Sequence changes in a nanobody against KhpA

Target, the RNA-binding protein KhpA: MRDLTELVHYIAASMVDDPSQVRVSVRRGPETTYLIHVAPGEEGRVIGRQGRIIQAIRTVARTVAEPRSRVQVDVAAPKKAA

Starting nanobody, numbered sequentially along the chain: QVQLVESGGGLVQAGGSLRLSCAASGFDFSRTFMYWYRQAPGKEREWVAAILLDEDDTRYADSVKGRFTISRDNAKNTVYLQMNSLKPEDTAVYYCNVNIFDDDGQQYDYWGQGTQVTVSA

A model of the two together, with the target as the first chain:
Amino acid sequence: MRDLTELVHYIAASMVDDPSQVRVSVRRGPETTYLIHVAPGEEGRVIGRQGRIIQAIRTVARTVAEPRSRVQVDVAAPKKAA
Amino acid sequence: QVQLVESGGGLVQAGGSLRLSCAASGFDFSRTFMYWYRQAPGKEREWVAAILLDEDDTRYADSVKGRFTISRDNAKNTVYLQMNSLKPEDTAVYYCNVNIFDDDGQQYDYWGQGTQVTVSA
């Protein structure tokens, strides 16, 4: 749903210094996963200490989602030089 | 039919000021973040400033903090960039940018054609 993608994007962008690099990709499957991308080094701003921020994002997203919708929200950890 | 039209660029001496405008149409302006970017010759386009939904919620690249101010007028569907204390290194084409979600939740960037700012020593 576009509105949920925009909500997740808005919250994530509010947490970072460079909002221009915030993207939210949607992965479809048995559950819909909203994957948050941020500028390198800003992942922790969206996760928060002990996961407090990302868990708040999940709670808001699930509250807005319809009961028939199964929703996951994760922060992308793009592969770096392995 | 998203349209962004920048204006207000020109030639200015170092230390001078310019105000850029970006007239927007084809989307719900009041519910979108707006961005300014710039691109100097031979360089990659770089982010300059952002304004979120709250008009006081502004962000700036380190290179322009304290000199540039982004603002918006939702009644006119217009975003502004006030550029003070301009330096020759601010010389670039300045682009307005918006990030919009389609009906499938896919995120797309839209850009204006740009306005040239040239700062002479």

All structures and binding outcomes here are computed rather than measured.

1. D103S+D109K. Binder D103 grazes target R2, and binder D109 forms a salt bridge with target R23. The mutant is far inferior by the score, so the starting design remains the baseline. No reliable pose emerges. Lysine may repel target R23, but its effect cannot be separated from that of D103S.

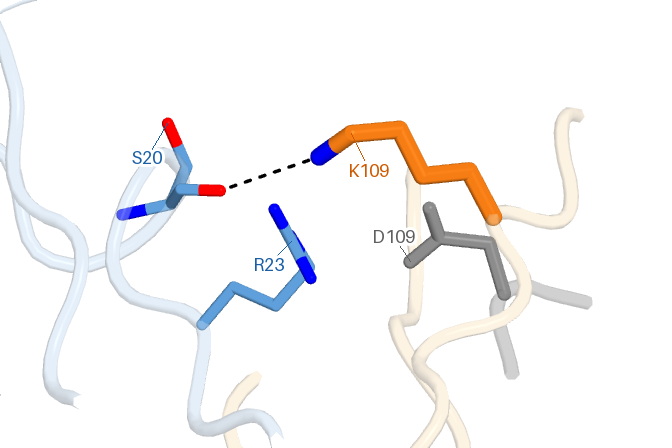
D109K beside target S20 and R23, with the old side chain gray, the new one orange and target residues blue. In every panel, a dashed line is a polar contact in that particular model; the text counts only contacts that most of the models share.

2. L52P+D109Y. L52 in CDR2 lightly touches target A13, S14 and P19, while D109 pairs with target R23. This is a much poorer predicted binder than the baseline, and its placement is uncertain. Proline could distort CDR2, or tyrosine could be too bulky for its site.

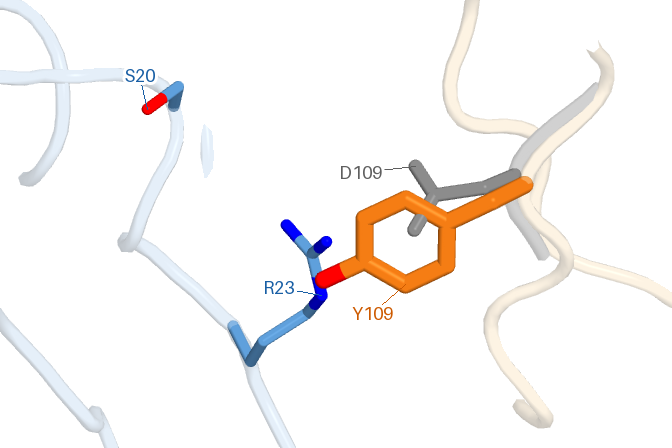
D109Y, overlaid on the baseline pose, with target S20 and R23.

3. F101G+D109G. In CDR3, F101 lies against target R2, T5, E6 and H9 and hydrogen-bonds to R2 through its backbone; D109 holds the salt bridge. By the score, the pair is far inferior. Its contacts are unresolved, but two glycines plausibly remove packing against the target helix and loosen the loop.

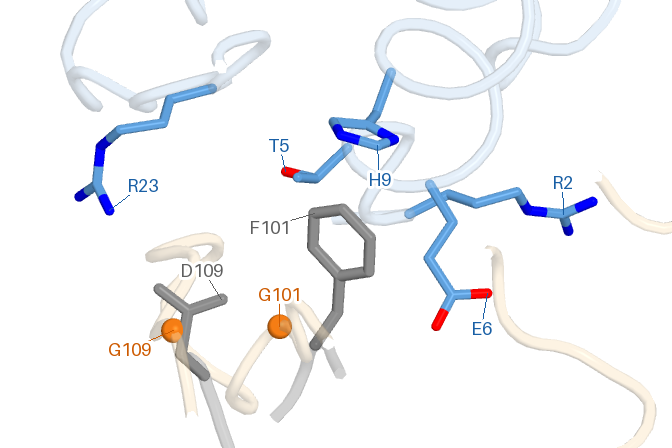
F101G+D109G with target R2, T5, E6, H9 and R23.

4. F33G+R59Y. F33 in CDR1 covers target H9, Y10 and A13. R59 in CDR2 hydrogen-bonds to the backbone of target A13 and V16 and rests on P19. The result is a far poorer predicted binder, with no dependable pose. Glycine probably leaves a gap, and tyrosine cannot reproduce arginine's several hydrogen-bond donors.

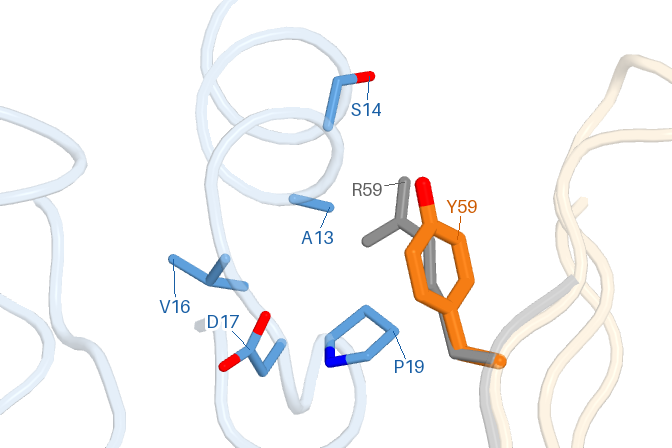
R59Y, overlaid on the baseline pose, with target A13, S14, V16, D17 and P19.

5. F33L+D109Q. The changes replace the ring over target H9, Y10 and A13 and the acid paired with target R23. The mutant is superior by the score and becomes the baseline. L33 packs against target Y10 alone, Q109 only brushes target R23, and L52 now settles against target S14. Hydrogen bonds disappear from binder Y37 to target S20 and from binder Q107 to target H9 and V24. These contacts do not readily explain the gain, but the ring and the salt bridge are evidently dispensable.

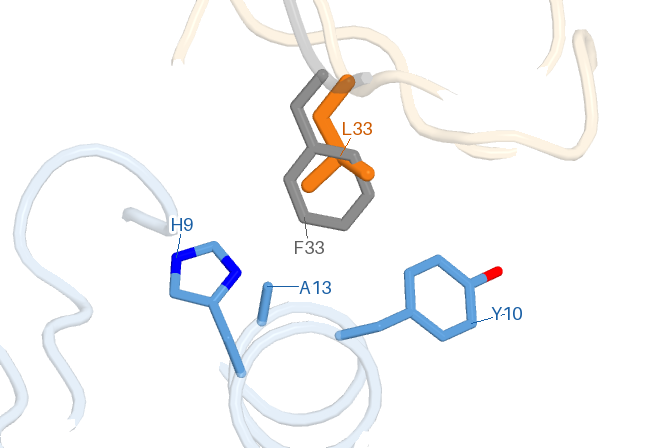
F33L with target H9, Y10 and A13.

6. L33R+D103Q. L33 rests on target Y10, and D103 now grazes target D3. Against the new baseline, this mutant is far inferior by the score and cannot be placed reliably. A long, charged side chain may fit badly where leucine makes a nonpolar contact, although D103Q may contribute.

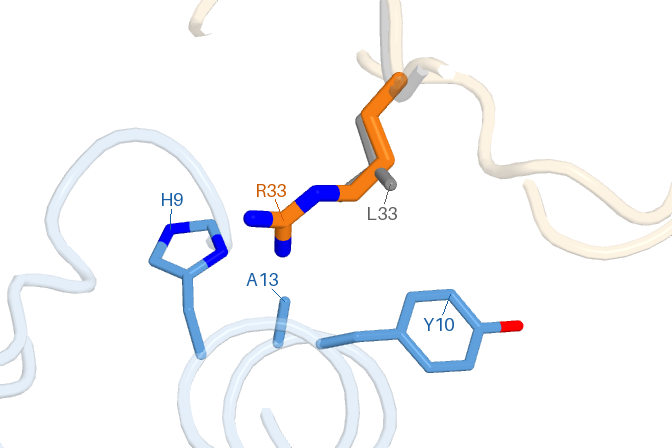
L33R, overlaid on the baseline pose, with target H9, Y10 and A13.

7. L52F+D104A. L52 contacts target S14, and D104 in CDR3 hydrogen-bonds through its backbone to target R28. A better predicted binder results, and both changes carry forward. F52 spans target Y10, A13, S14 and P19, while binder A50 loses its packing against P19. A104 keeps the backbone bond, which needs no acidic side chain. The ring's wider coverage is a likely benefit, though neither change is tested alone.

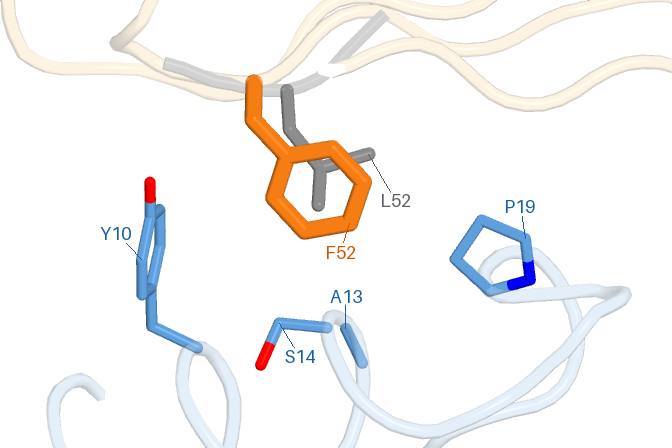
L52F with target Y10, A13, S14 and P19.

8. A50I+A104N. A50 in CDR2 just reaches target P19, and A104 makes the backbone bond to target R28. The mutant is a much poorer predicted binder. There is no trustworthy pose to inspect; branched isoleucine may crowd the space near target P19, or asparagine may shift CDR3.

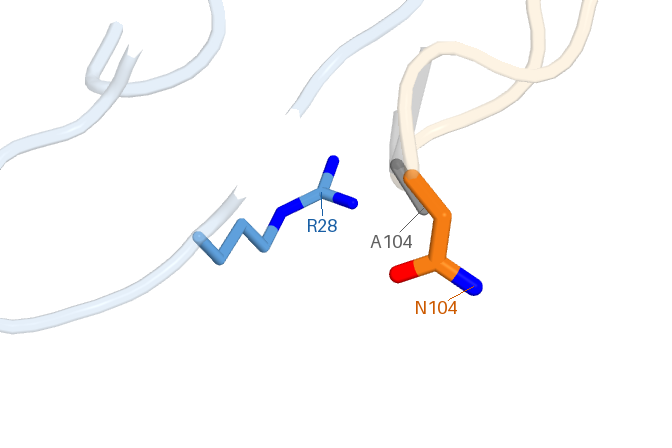
A104N with target R28.

9. G105R+Q107Y. In CDR3, G105 skims target D3 and T5, and Q107 lies against target R23. The combination is far inferior by the score, with an uncertain binding mode. The loop may need glycine's small size and flexibility, or may lack room for tyrosine.

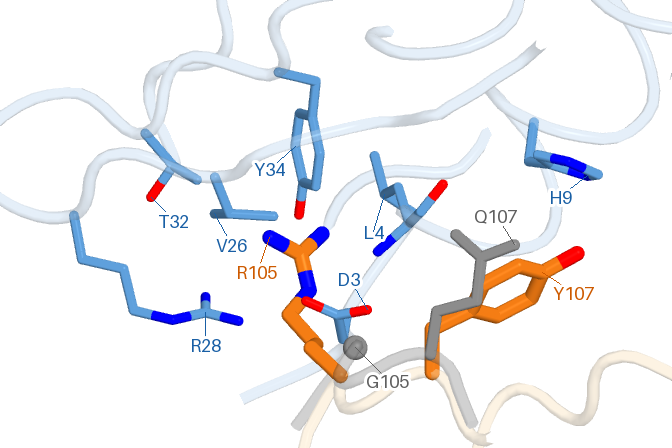
G105R+Q107Y, overlaid on the baseline pose, with target D3, L4, H9, V26, R28, T32 and Y34.

10. F52L+L53A+D103E+G105T. F52 covers target Y10, A13, S14 and P19, and its neighbor L53 also meets Y10. D103 and G105 graze target D3, with G105 reaching T5 too. Together the changes give a far poorer predicted binder without a settled pose. Shrinking both CDR2 side chains may uncover target Y10. Earlier baselines tolerate L52, so that reversion alone is an unlikely explanation.

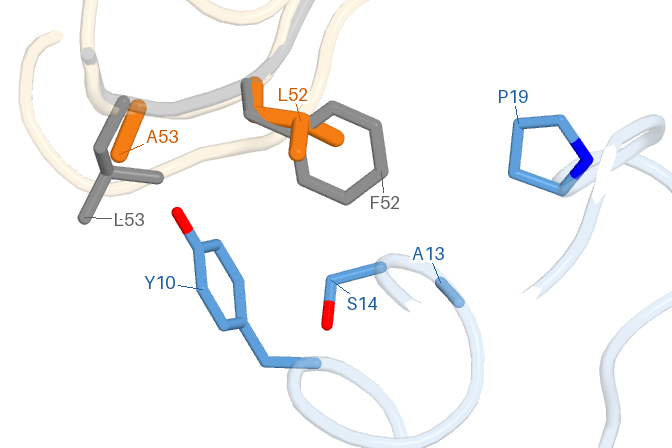
F52L+L53A, overlaid on the baseline pose, with target Y10, A13, S14 and P19.

11. Y35L+F101I. Y35 in CDR1 sits against target P19 and S20, and F101 against target T5, E6 and H9. By the score this mutant is far inferior, and its contacts cannot be assigned. Smaller aliphatic side chains may fail to replace the broad face of one or both rings.

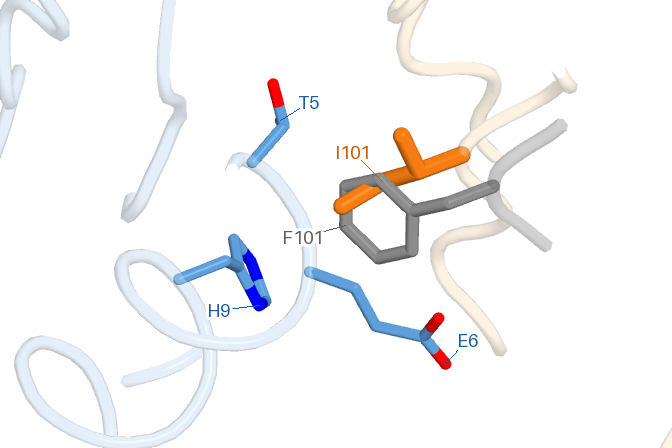
F101I with target T5, E6 and H9.

12. L53P+Q107R. L53 touches target Y10, and Q107 touches target R23. The mutant is a better predicted binder and takes over as the baseline. P53 and R107 keep those partners, although R107 brings a positive charge close to the target arginine. Binder R59 gains packing against target D17, while F52 eases off target P19. Proline may steady CDR2, but the contacts offer no clear account of the gain.

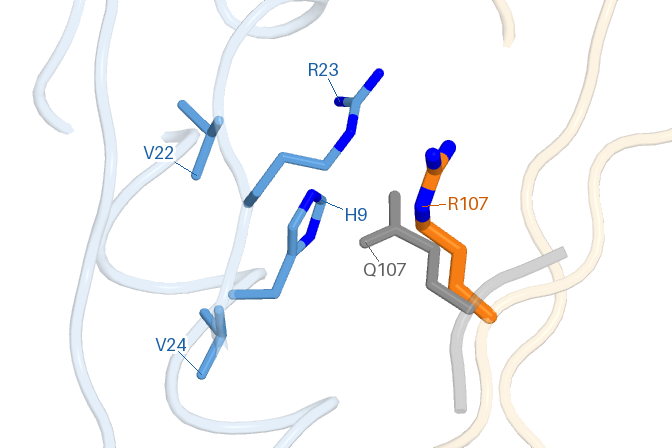
Q107R with target H9, V22, R23 and V24.

13. F101Q+A104E. F101 covers target T5, E6 and H9; A104 now only brushes target D3 and R28. This pair proves far inferior by the score and yields no reliable complex. Glutamine probably gives up the ring's packing, and glutamate may be repelled by target D3.

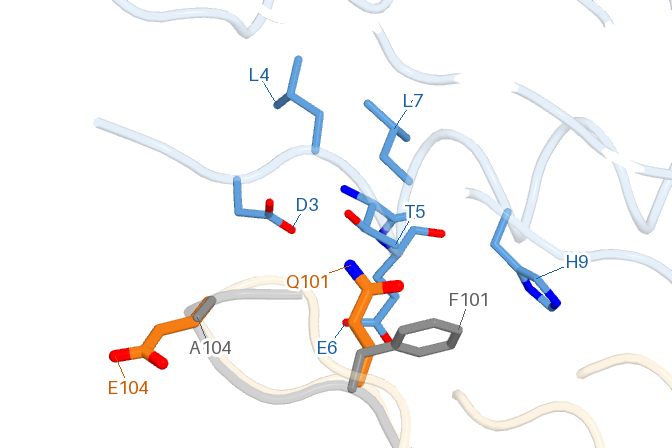
F101Q+A104E, overlaid on the baseline pose, with target D3, L4, T5, E6, L7 and H9.

14. R59L+F101W. R59 now hydrogen-bonds to the backbone of target S14 and V16 and lies along D17 and P19. F101 still meets target T5, E6 and H9. The mutant is a much poorer predicted binder, with no convincing pose. Leucine cannot make arginine's side-chain hydrogen bonds, and tryptophan may be too large; either could account for the loss.

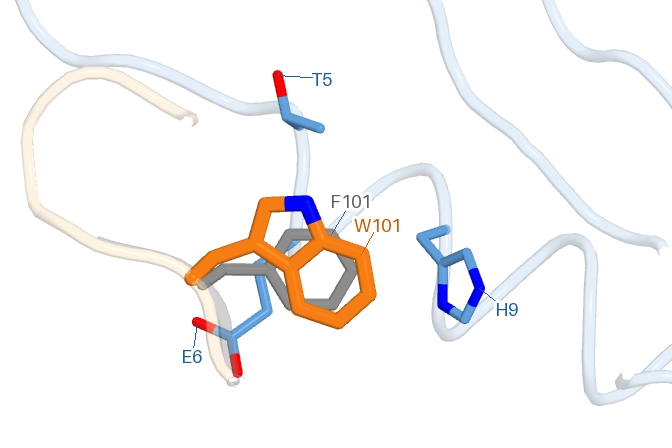
F101W, overlaid on the baseline pose, with target T5, E6 and H9.

15. L33I+E55P+D57N+Q109P. L33 contacts target Y10, whereas E55 and D57 in CDR2 and Q109 in CDR3 have no lasting target contact. The set is superior by the score and becomes the baseline. I33 stays on target Y10, and the other three still have no steady partner, so the contacts do not explain the result. The prolines may stiffen the loops, and removing two acids may ease the approach to target D17 and D18.

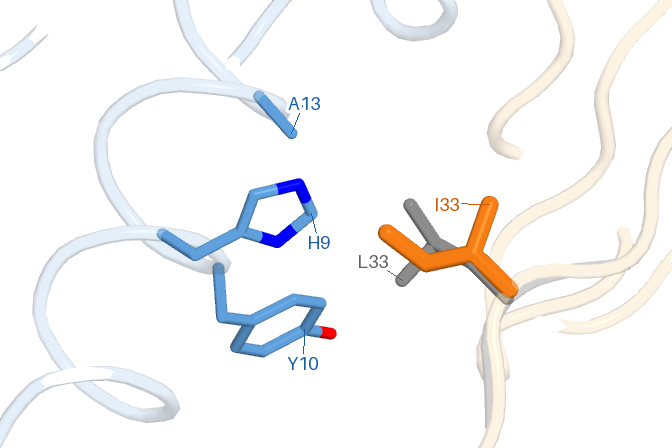
L33I with target H9, Y10 and A13.

16. Y35H+R59Y+F101H+D103N. Y35 meets target P19 and S20, R59 bonds to the target backbone at S14 and V16, F101 covers target T5, E6 and H9, and D103 grazes target D3. The outcome is a far poorer predicted binder whose pose is unresolved. Smaller, more polar rings and the loss of arginine plausibly weaken several parts of the interface at once.

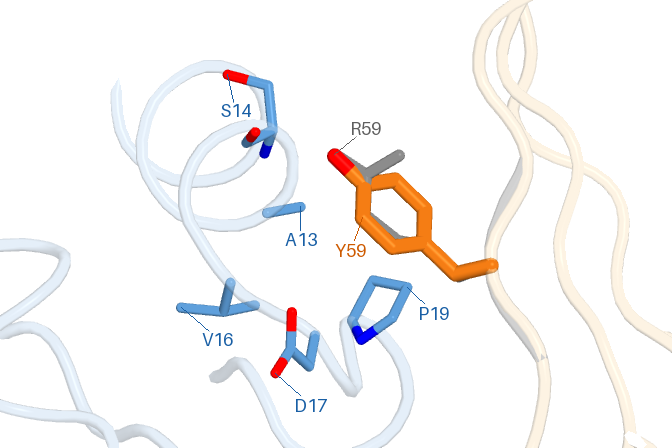
R59Y, overlaid on the baseline pose, near target A13, S14, V16, D17 and P19.

17. F52H+R107D. In this baseline F52 spans target Y10, A13, S14 and P19, and R107 lies against target R23. The mutant is far inferior by the score and has no dependable pose. Histidine may suit the largely nonpolar patch less well. Aspartate offers the opposite charge to target R23 but may be too short to keep the packing.

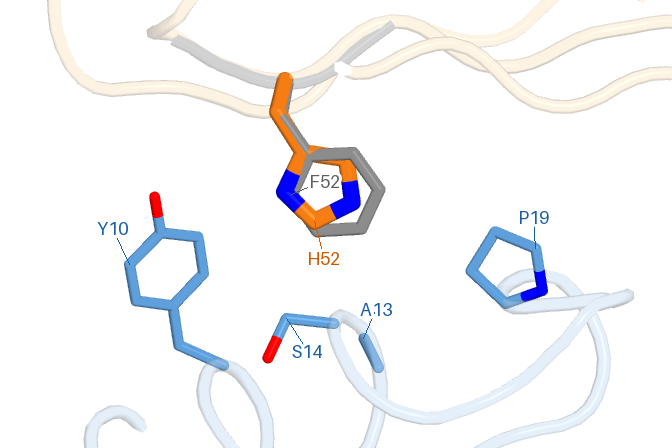
F52H, overlaid on the baseline pose, with target Y10, A13, S14 and P19.

The best design is mutant 15, which carries F33I+L52F+L53P+E55P+D57N+D104A+Q107R+D109P relative to the start. It is a far better predicted binder than the starting nanobody, and its interface is modelled with confidence.

Final sequence: QVQLVESGGGLVQAGGSLRLSCAASGFDFSRTIMYWYRQAPGKEREWVAAIFPDPDNTRYADSVKGRFTISRDNAKNTVYLQMNSLKPEDTAVYYCNVNIFDDAGQRYPYWGQGTQVTVSA

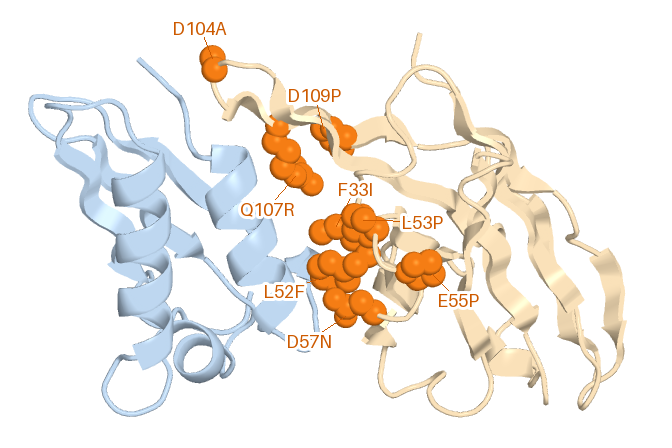
The final complex, with the target pale blue, the binder pale orange and side chains that differ from the start as orange spheres.

The predictions favor nonpolar coverage of the KhpA helix: an aliphatic residue at binder position 33 and proline at 53 against target Y10, phenylalanine at 52 across target Y10, A13, S14 and P19, and phenylalanine at 101 over target T5, E6 and H9. They also favor keeping the binder's aromatic Y35 and W47 around target P19 and S20, and its R59 as a hydrogen-bond donor to the target backbone at S14 and V16. In CDR3, the small residues A104 and G105 make backbone bonds to target R28 and D3, respectively, and a long side chain at 107 lies against target R23, with no salt bridge required.

The predictions disfavor mutants that replace binder Y35, R59 or F101, put glycine or arginine at 33, put proline or histidine at 52, or enlarge A50 or G105. Every mutant combines several changes, so these preferences for single positions remain inferences.